# Substitutions in a minibinder against 8-oxo-dGTP diphosphatase

The target is 8-oxo-dGTP diphosphatase from Actinomycetes.

Target sequence: MTDVLPAGQGGPLIVAAALVREGAFFAARRTYPPTLAGLWEFPGGKCEPGEDAHTALRRECREELGVEIAVHDEVRPGPDAGPGAASGAGSAERADGPQGAAGDWAGWTLANGLRMRVFRASLLTGEPRLTDAHDDGAWLPLDPAALEVPWIPADVPIVERLLALWARQTARGPGR

Starting binder: MSYKDRQLRRYREKKERLKGLGFDEDLLQKLERAIESKDFEAIWAAFFSLAAADSDDIDDFYRR

Backbone model:
Amino acid sequence: MTDVLPAGQGGPLIVAAALVREGAFFAARRTYPPTLAGLWEFPGGKCEPGEDAHTALRRECREELGVEIAVHDEVRPGPDAGPGAASGAGSAERADGPQGAAGDWAGWTLANGLRMRVFRASLLTGEPRLTDAHDDGAWLPLDPAALEVPWIPADVPIVERLLALWARQTARGPGR
Amino acid sequence: MSYKDRQLRRYREKKERLKGLGFDEDLLQKLERAIESKDFEAIWAAFFSLAAADSDDIDDFYRR
């Protein structure tokens, strides 16, 4: 039984990391299949049966990147997000409340009813190393320049949200 | 120069490369229409359809 996933939903939950370091986040360019090759994505993969999202994400980062990570906040649509986040959108801004987080929002929409949850993360040990699934990797800046590489289309709104969260965080820093 | 416009331009370029590789013209037209509508969800679905037509293994898209 998956921990927080609704029972009887389609295929497995996909988890991915927004791995952040020093004003940048790590992204990787796919090599496969030919239709997706050359597009950039957040690293991650499928949860296994009975595996919770955080455990799956730590395992995927070990397997794909050779790193140990600390998992932090989830990247979710904002309170005024459009229809693409409509699954639970009315309740999403209450997600940090008692009941909203697990039951109302099942992840960003992927094709065929699959869902993806993206978590901010930080490195505990190691440096990202690519497998043959990716032929390029980069620490992209946490600003609009990150959107100059071609992204998997489903990931574009997630990048936008990550940038917005970072901008709010840094705007509250030493000055305005 | 909207970042969305830049993404859409890159998807058109990729569509042209796939056409040169001989992918199904009806599915490529679906991708073209999705790009024209600027609907990122539809664009993703169109890429997915092209990949599925080329391979029976859905796991190729979400490999661990």
């Amino acid at each position: 039984m998956t921990d927080v996933l609704p029972a009887g939903q389609g295929g497995p939950l996909i988890v991915a990391a927004a791995l952040v370091r020093e004003g940048a986040f790590f992204a990787a360019r796919r090599t496969y299949p030919p239709t997706l090759a050359g597009l950039w994505e957040f690293p991650g993969g499928k949860c296994e049966p009975g595996e919770d999202a955080h455990t799956a994400l730590r395992r995927e980062c070990r397997e794909e990147l050779g790193v140990e990570i600390a998992v932090h906040d989830e990247v979710r649509p904002g309170p005024d997000a459009g229809p693409g986040a409509a699954s639970g959108a009315g309740s999403a801004e209450r997600a940090d409340g008692p009941q909203g987080a697990a039951g109302d929002w099942a992840g960003w929409t992927l094709a065929n009813g699959l869902r993806m949850r993206v978590f901010r993360a930080s490195l505990l040990t190691g440096e990202p190393r690519l497998t043959d699934a990716h032929d390029d990797g980069a620490w992209l800046p946490l600003d609009p320049a990150a959107l100059e590489v071609p992204w998997i289309p489903a990931d574009v709104p997630i990048v936008e949200r990550l940038l917005a969260l970072w901008a709010r965080q840094t705007a509250r820093g030493p000055g305005r | 120069m909207s970042y969305k416009d830049r993404q859409l331009r890159r998807y058109r370029e990729k569509k042209e490369r796939l056409k040169g590789l001989g992918f199904d013209e009806d599915l490529l037209q679906k991708l073209e229409r999705a790009i024209e509508s600027k609907d990122f969800e539809a664009i993703w679905a169109a890429f997915f359809s092209l990949a599925a037509a080329d391979s029976d293994d859905i796991d190729d898209f979400y490999r661990r």

All structures and effects on binding described here come from computation, not from experiment.

## Design 1: Asp26 to Gly

Problem: Binder Asp26, in helix 2, has no lasting contact with the target. Is Gly a predicted gain or loss against the reference, meaning the best design so far, here the starting binder?

Solution: Neither one, and the reference stays. Gly26 makes no lasting contact either, which probably explains the indifference.

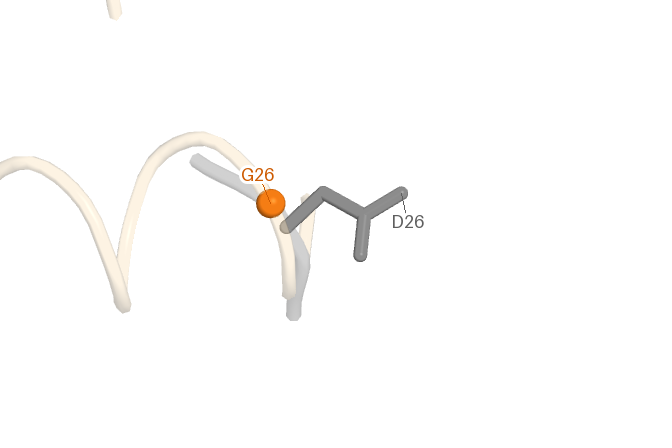
Asp26 to Gly, with the old side chain gray and the new one orange; target residues, blue in close-ups, are too distant to appear. These views use one predicted model apiece and draw its polar contacts as dashes; the text goes by what most predictions agree on, which may be fewer bonds.

## Design 2: Lys4 to His and Arg64 to Tyr

Problem: Binder Lys4, in helix 1, grazes target Glu160. Arg64, ending the binder's tail loop, brushes target Gly44, Gly45, Lys46, Glu60 and Glu64. His4 with Tyr64: good idea or bad idea for predicted binding?

Solution: Neither, really. Predicted binding holds steady, and the pair is dropped. His4 hydrogen-bonds to target Glu160 and binder Arg6 gains a salt bridge to target Glu148, while Tyr64 remains loosely engaged. The added contacts bring no evident benefit.

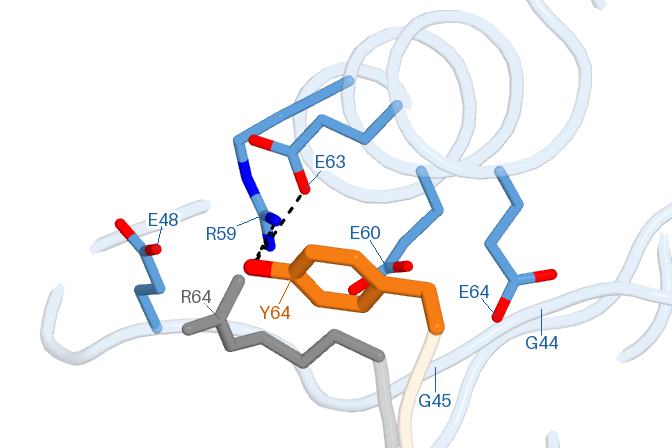
Arg64 to Tyr, with target Gly44, Gly45, Glu60 and Glu64.

## Design 3: Ile58 to Glu

Problem: Ile58, in the binder's tail, only skims target Asn112. Is Glu a predicted upgrade over the reference?

Solution: Yes, it is a predicted upgrade and becomes the reference. Glu58 also just skims Asn112. Binder Asp59 gains a backbone hydrogen bond to target Lys46, while binder Asp60 loses one to target Arg30. The contacts offer no clear explanation, though a charged residue may suit a lightly engaged loop position better than a hydrophobic one.

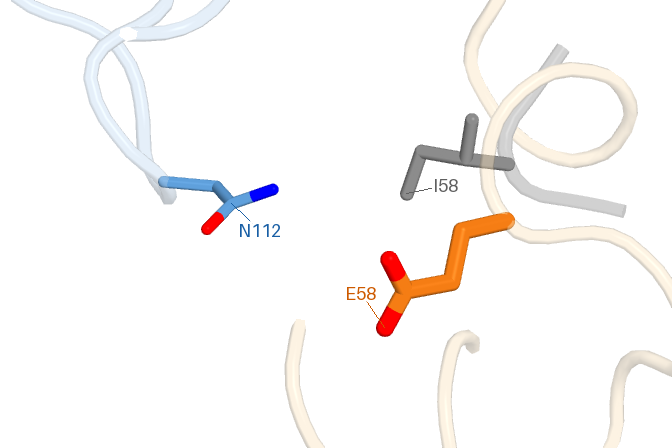
Ile58 to Glu, beside target Asn112.

## Design 4: Leu18 to Met and Trp44 to Ile

Problem: Binder Leu18, in helix 1, rests on target Thr35. Binder Trp44, in helix 3, lies against target Leu36, Ala111, Ile152, Pro153 and Ala154. Would Met18 with Ile44 hurt the modelled grip?

Solution: Yes, predicted binding weakens, so neither is kept. Met18 still meets Thr35. Ile44 touches target Pro153, Ala154 and Pro157 but lets go of Leu36, Ala111 and Ile152. Losing the broad indole ring is the likelier cause, although the substitutions are not separated.

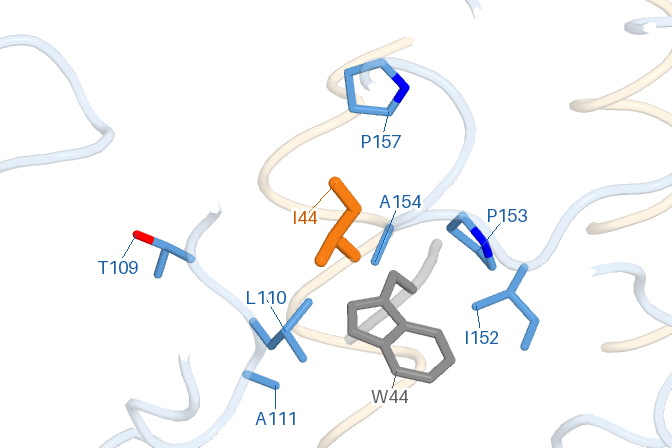
Trp44 to Ile, with target Ala111, Ile152, Pro153, Ala154 and Pro157.

## Design 5: Asp39 to Ser and Asp54 to Glu

Problem: Binder Asp39, in a loop, has no stable target partner, and Asp54, in binder helix 3, just reaches target Pro34. Would Ser39 with Glu54 be a computed gain or loss?

Solution: A computed gain, and both join Glu58 in the reference. Ser39 finds no partner, but Glu54 settles against Pro34 and hydrogen-bonds to the backbone and side chain of target Thr35. Binder Ala51 also meets target Leu36. Glutamate's extra methylene plausibly brings its carboxylate within reach, though Ser39 may contribute.

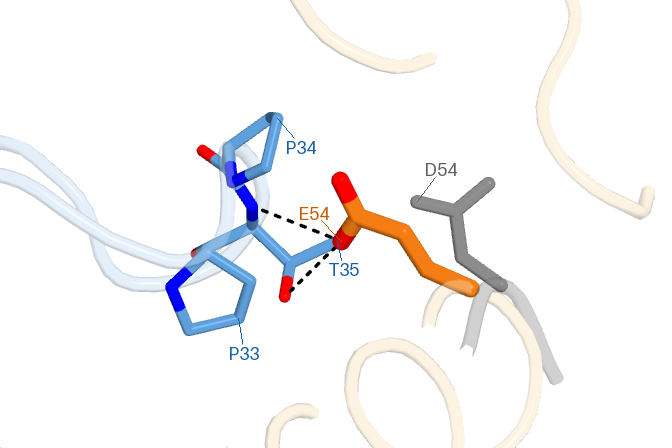
Asp54 to Glu, with target Pro33, Pro34 and Thr35.

## Design 6: Phe47 to Leu

Problem: Binder Phe47, in helix 3, contacts target Leu36 and Pro153. Leu here: good idea or bad idea for predicted binding?

Solution: Neither; predicted binding is level, and Phe47 stays. Leu47 keeps Pro153, but it loses target Leu36, as do binder Lys14 and Ala51. A smaller hydrophobic side chain apparently suffices.

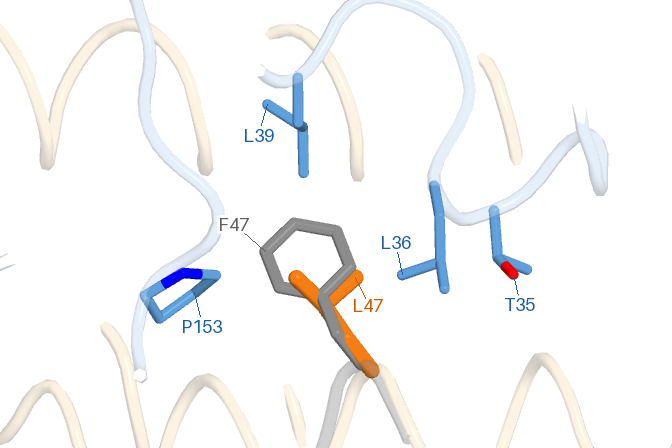
Phe47 to Leu, with target Thr35, Leu36, Leu39 and Pro153.

## Design 7: Trp44 to Val

Problem: Binder Trp44 now spans target Leu36, Leu110, Ala111, Ile152, Pro153 and Ala154. Is Val an expected upgrade?

Solution: No, it is a large predicted downgrade, and Trp44 stays. Val44 reaches only Pro153 and Ala154, and binder Lys14 and Phe47 also slip off target Leu36. Valine is probably too small to cover this wide hydrophobic patch or support the packing around it.

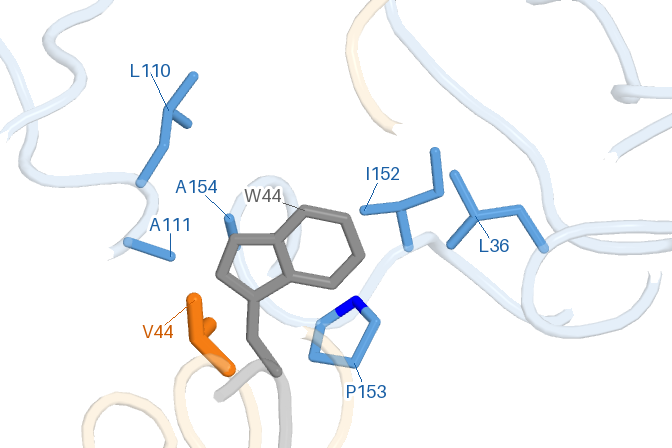
Trp44 to Val, with target Leu36, Leu110, Ala111, Ile152, Pro153 and Ala154.

## Design 8: Leu18 to Phe and Asp60 to Ala

Problem: Binder Leu18 touches target Thr35, and Asp60, in the binder's tail, forms a salt bridge with target Lys46. Would Phe18 with Ala60 hurt the predicted grip?

Solution: Yes, modelled binding weakens, and the reference stands. Phe18 keeps Thr35, while Ala60 merely grazes target Tyr32. Binder Tyr62 loses its backbone hydrogen bond to target Arg30. The missing salt bridge may loosen the tail, or the bulkier Phe18 may fit less well.

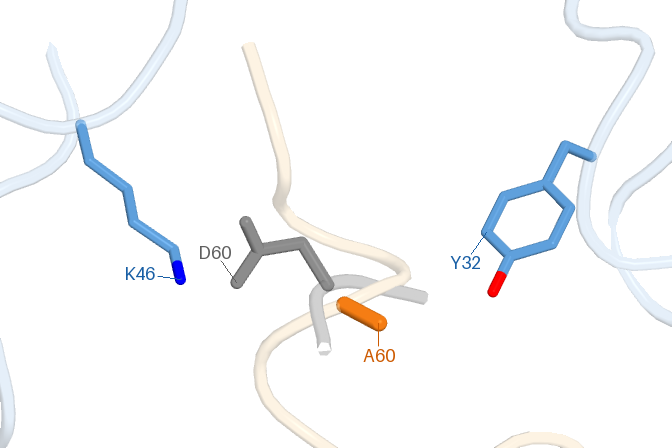
Asp60 to Ala, with target Tyr32 and Lys46.

## Design 9: Phe23 to Tyr and Phe61 to Ile

Problem: Binder Phe23, in a loop, leans on target Thr35, and the backbone of binder Phe61 hydrogen-bonds to target Arg30. Would Tyr23 with Ile61 be a predicted gain or loss?

Solution: Neither one, so the reference is unchanged. Both contacts survive, and binder Asp59 takes over the salt bridge to target Lys46. Position 61 binds through its backbone, which probably makes its ring dispensable.

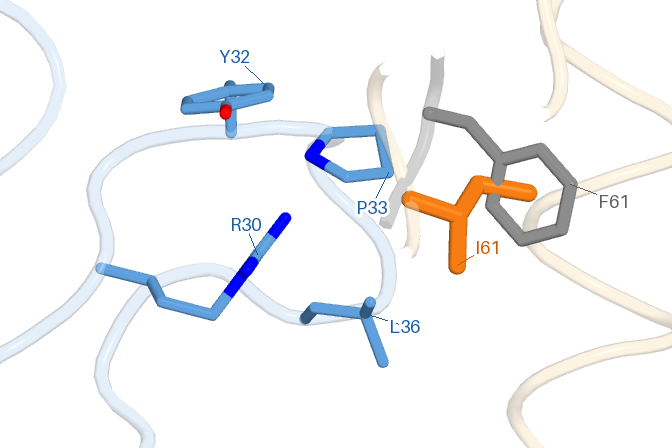
Phe61 to Ile, with target Arg30, Tyr32, Pro33 and Leu36.

## Design 10: Phe40 to Leu

Problem: Binder Phe40, in helix 3, sits against target Pro153 and Val156. Is Leu a good idea or a bad one for computed affinity?

Solution: Neither, really; computed affinity holds, and Phe40 remains. Leu40 touches the same residues, suggesting that this spot accepts hydrophobic bulk with or without a ring.

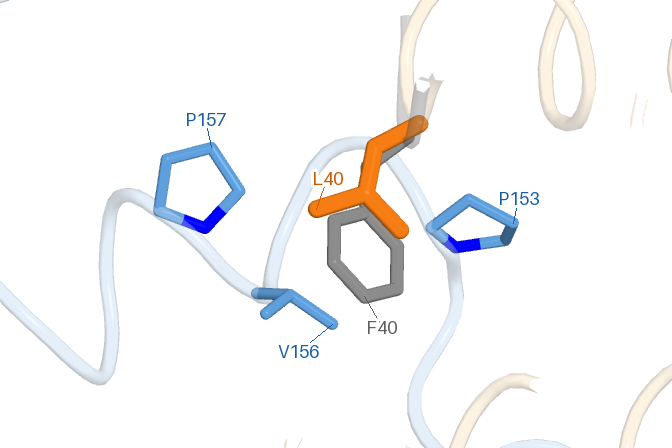
Phe40 to Leu, with target Pro153, Val156 and Pro157.

## Design 11: Tyr3 to Pro

Problem: Binder Tyr3, early in helix 1, lies against target Leu147 and Glu160, hydrogen-bonding to the latter. Is Pro a predicted upgrade?

Solution: No, it is a predicted sideways move and is not adopted. Pro3 retains Leu147 but loses Glu160, so that hydrogen bond seems to matter little. Proline is also often tolerated in a helix's first turn.

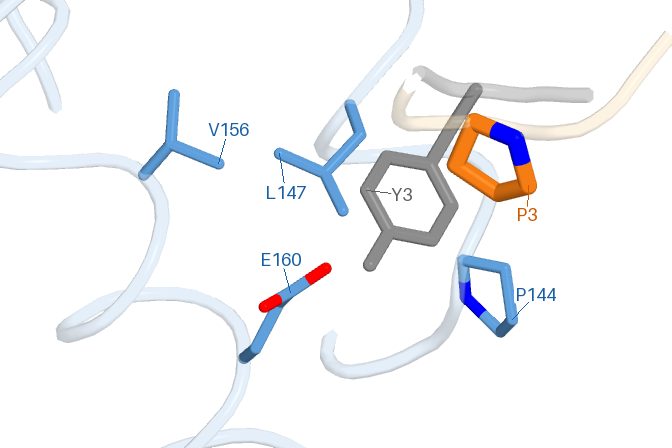
Tyr3 to Pro, with target Pro144, Leu147, Val156 and Glu160.

## Design 12: Asp60 to Ala and Phe61 to Ile

Problem: Binder Asp60 pairs with target Lys46, and binder Phe61 holds target Arg30 through its backbone. Would Ala60 with Ile61 hurt the modelled grip?

Solution: No, binding is expected to hold steady, and the reference stays. Both new residues make backbone hydrogen bonds to Arg30, and Ala60 rests on target Tyr32. Binder Asp59 picks up the salt bridge to Lys46. That replacement, or the absence of Phe18, may explain the difference from design 8.

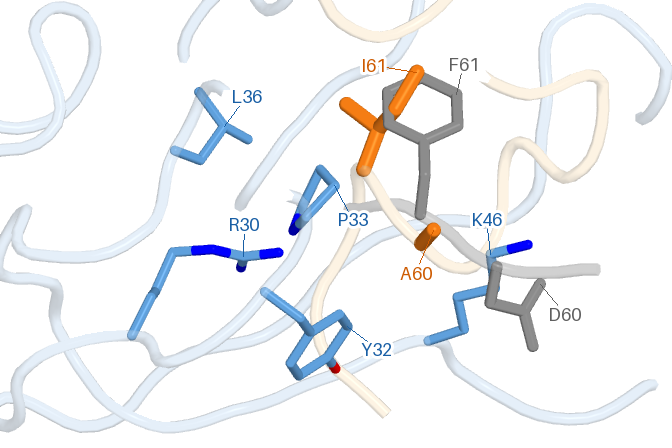
Phe61 to Ile and Asp60 to Ala, with target Arg30, Tyr32 and Lys46.

## Design 13: Phe47 to Tyr and Arg63 to His

Problem: Binder Phe47 contacts target Leu36 and Pro153. In the tail, binder Arg63 forms a salt bridge with target Glu41, hydrogen-bonds to the target backbone at Phe42 and Gly44, touches target Ile14 and Gly45, and lies near the like-charged target Arg30. Would Tyr47 with His63 be a predicted gain or loss?

Solution: A predicted loss, and both are discarded. Tyr47 makes only glancing contacts. His63 trades arginine's network for hydrogen bonds to target Arg30 and Glu64 and contact with target Tyr32. Histidine may be too short and weakly charged to replace arginine, and the tyrosine hydroxyl may suit its nonpolar surroundings poorly.

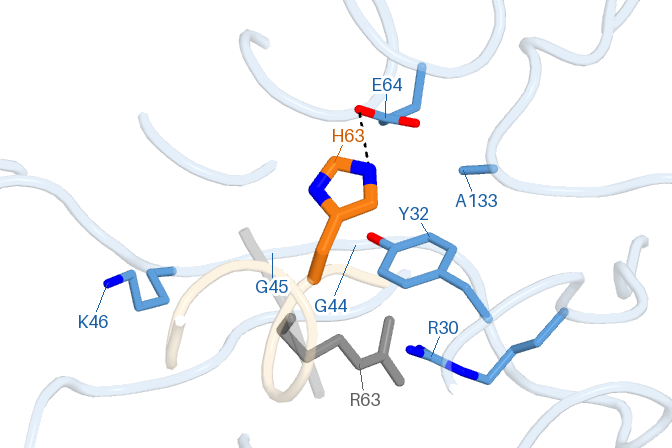
Arg63 to His, with target Arg30, Tyr32, Gly44, Gly45 and Glu64.

## Design 14: Leu50 to Thr

Problem: Binder Leu50, in helix 3, rests against target Thr35. Thr here: good idea or bad idea for predicted binding?

Solution: Neither; predicted binding is about the same, and Leu50 stays. Thr50 still meets Thr35, which is apparently enough, even though binder Lys14 and Phe23 lose some packing.

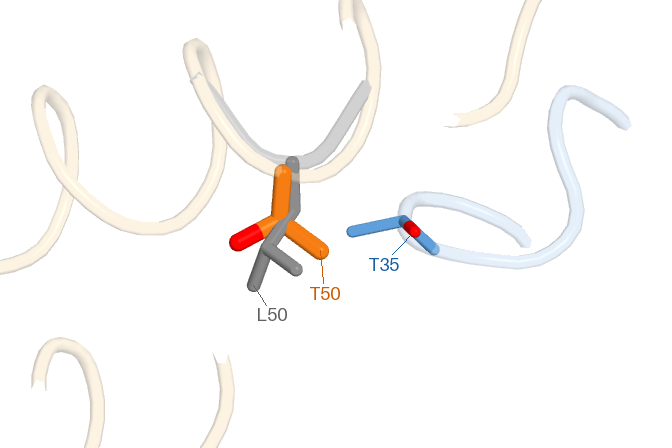
Leu50 to Thr, beside target Thr35.

## Design 15: Lys14 to Ser and Phe61 to Val

Problem: Binder Lys14, in helix 1, hydrogen-bonds to the target backbone at Pro34 and Ala37 and lies along target Thr35, Leu36 and Leu39. Binder Phe61 bonds to target Arg30. Is Ser14 with Val61 an expected upgrade?

Solution: No, it is a predicted downgrade and is set aside. Val61 keeps the backbone bond, but Ser14 has no lasting contact, although binder Arg17 now bonds to Pro34. Serine's short reach is the likelier cause, without being tested alone.

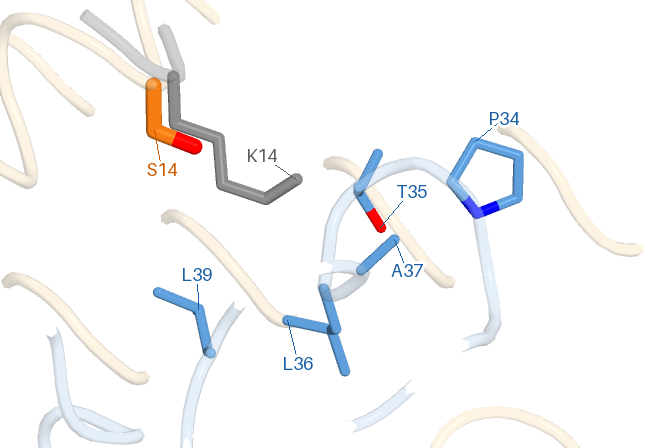
Lys14 to Ser, with target Pro34, Thr35, Leu36, Ala37 and Leu39.

## Design 16: Tyr11 to Met and Arg63 to Phe

Problem: Binder Tyr11, in helix 1, hydrogen-bonds to the backbone of target Trp151 and touches target Pro153. Binder Arg63 engages target Glu41, Phe42 and Gly44. Would Met11 with Phe63 hurt the computed grip?

Solution: Yes, predicted binding weakens greatly, and neither is kept. Met11 retains only Pro153, and Phe63 makes just a backbone hydrogen bond to target Arg30. Binder Arg64 takes over Glu41 without rescuing the design. Neither new side chain can donate the lost hydrogen bonds, so both may contribute.

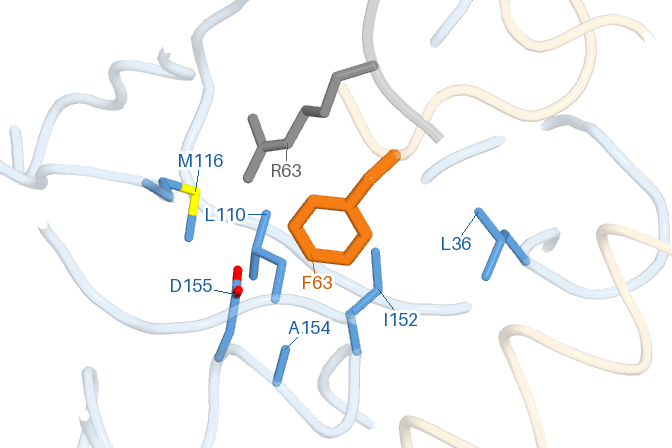
Arg63 to Phe, with the old binder overlaid on the new pose, showing target Leu36, Leu110, Met116, Ile152, Ala154 and Asp155.

## Design 17: Arg64 to Leu

Problem: Binder Arg64 now shares a backbone-to-backbone hydrogen bond with target Lys46 and rests on target Ala133. Would Leu be a predicted gain or loss?

Solution: A predicted loss, so Arg64 stays. Leu64 only brushes the target, including Glu60 and Glu64. Binder Asp60 loses its salt bridge, and binder Arg63 its bond to target Phe42. Leucine may unsettle the tail in these acidic surroundings. The tolerated Tyr64 of design 2 has a polar group and replaces an arginine that is only loosely engaged there.

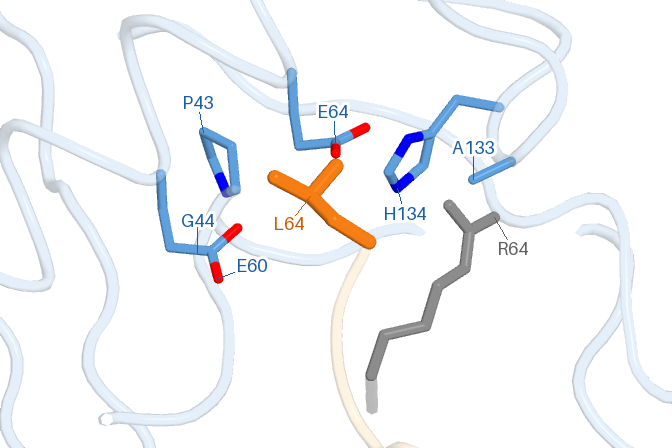
Arg64 to Leu, with the old binder overlaid on the new pose, showing target Gly44, Glu60, Glu64 and Ala133.

## Design 18: Lys14 to Met and Glu54 to Val

Problem: Binder Lys14 hydrogen-bonds to target Pro34 and Ala37, and binder Glu54 to target Thr35. Met14 with Val54: good idea or bad idea for predicted binding?

Solution: Bad idea by this prediction; computed binding drops, and the reference stands. Met14 touches only target Leu39, and Val54 has no stable partner. These nonpolar side chains cannot replace the hydrogen bonds to the target loop, a likely cause, though their shares are unknown.

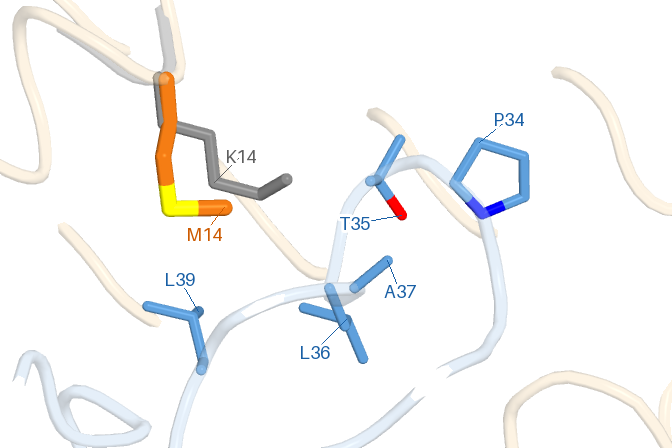
Lys14 to Met, with target Pro34, Thr35, Leu36, Ala37 and Leu39.

## What the target favors

The best design overall carries Asp39 to Ser, Asp54 to Glu and Ile58 to Glu. It is predicted to bind better than the start, and its interface is modelled with confidence.

Final binder: MSYKDRQLRRYREKKERLKGLGFDEDLLQKLERAIESKSFEAIWAAFFSLAAAESDDEDDFYRR

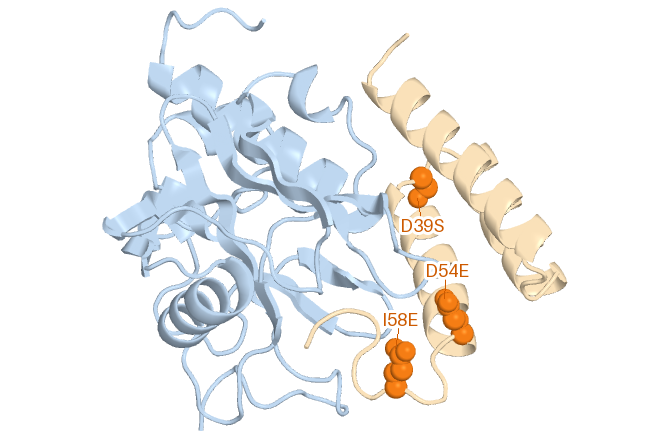
The final complex, with the target pale blue, the binder pale orange, and binder Ser39, Glu54 and Glu58 as orange spheres.

The predictions most clearly favor tryptophan at binder position 44, covering the hydrophobic patch around target Leu36, Leu110 and Pro153. Nearby binder positions 40 and 47 each accept Phe or Leu.

Along the target loop from Pro34 to Ala37, they favor long hydrogen-bonding side chains, binder Lys14 and Glu54. They also favor binder Arg63, reaching target Glu41, and possibly binder Tyr11. These preferences are inferred from paired substitutions. Single substitutions in the binder's tail support Glu over Ile at 58 and Arg over Leu at 64, and an acid at 59 or 60 may help by pairing with target Lys46.

Binder positions 3, 4, 23, 26, 50 and 61 tolerate at least some change. The predictions advise against shrinking binder Trp44, and against replacing binder Lys14, Glu54, Arg63 or Arg64 with short or nonpolar side chains.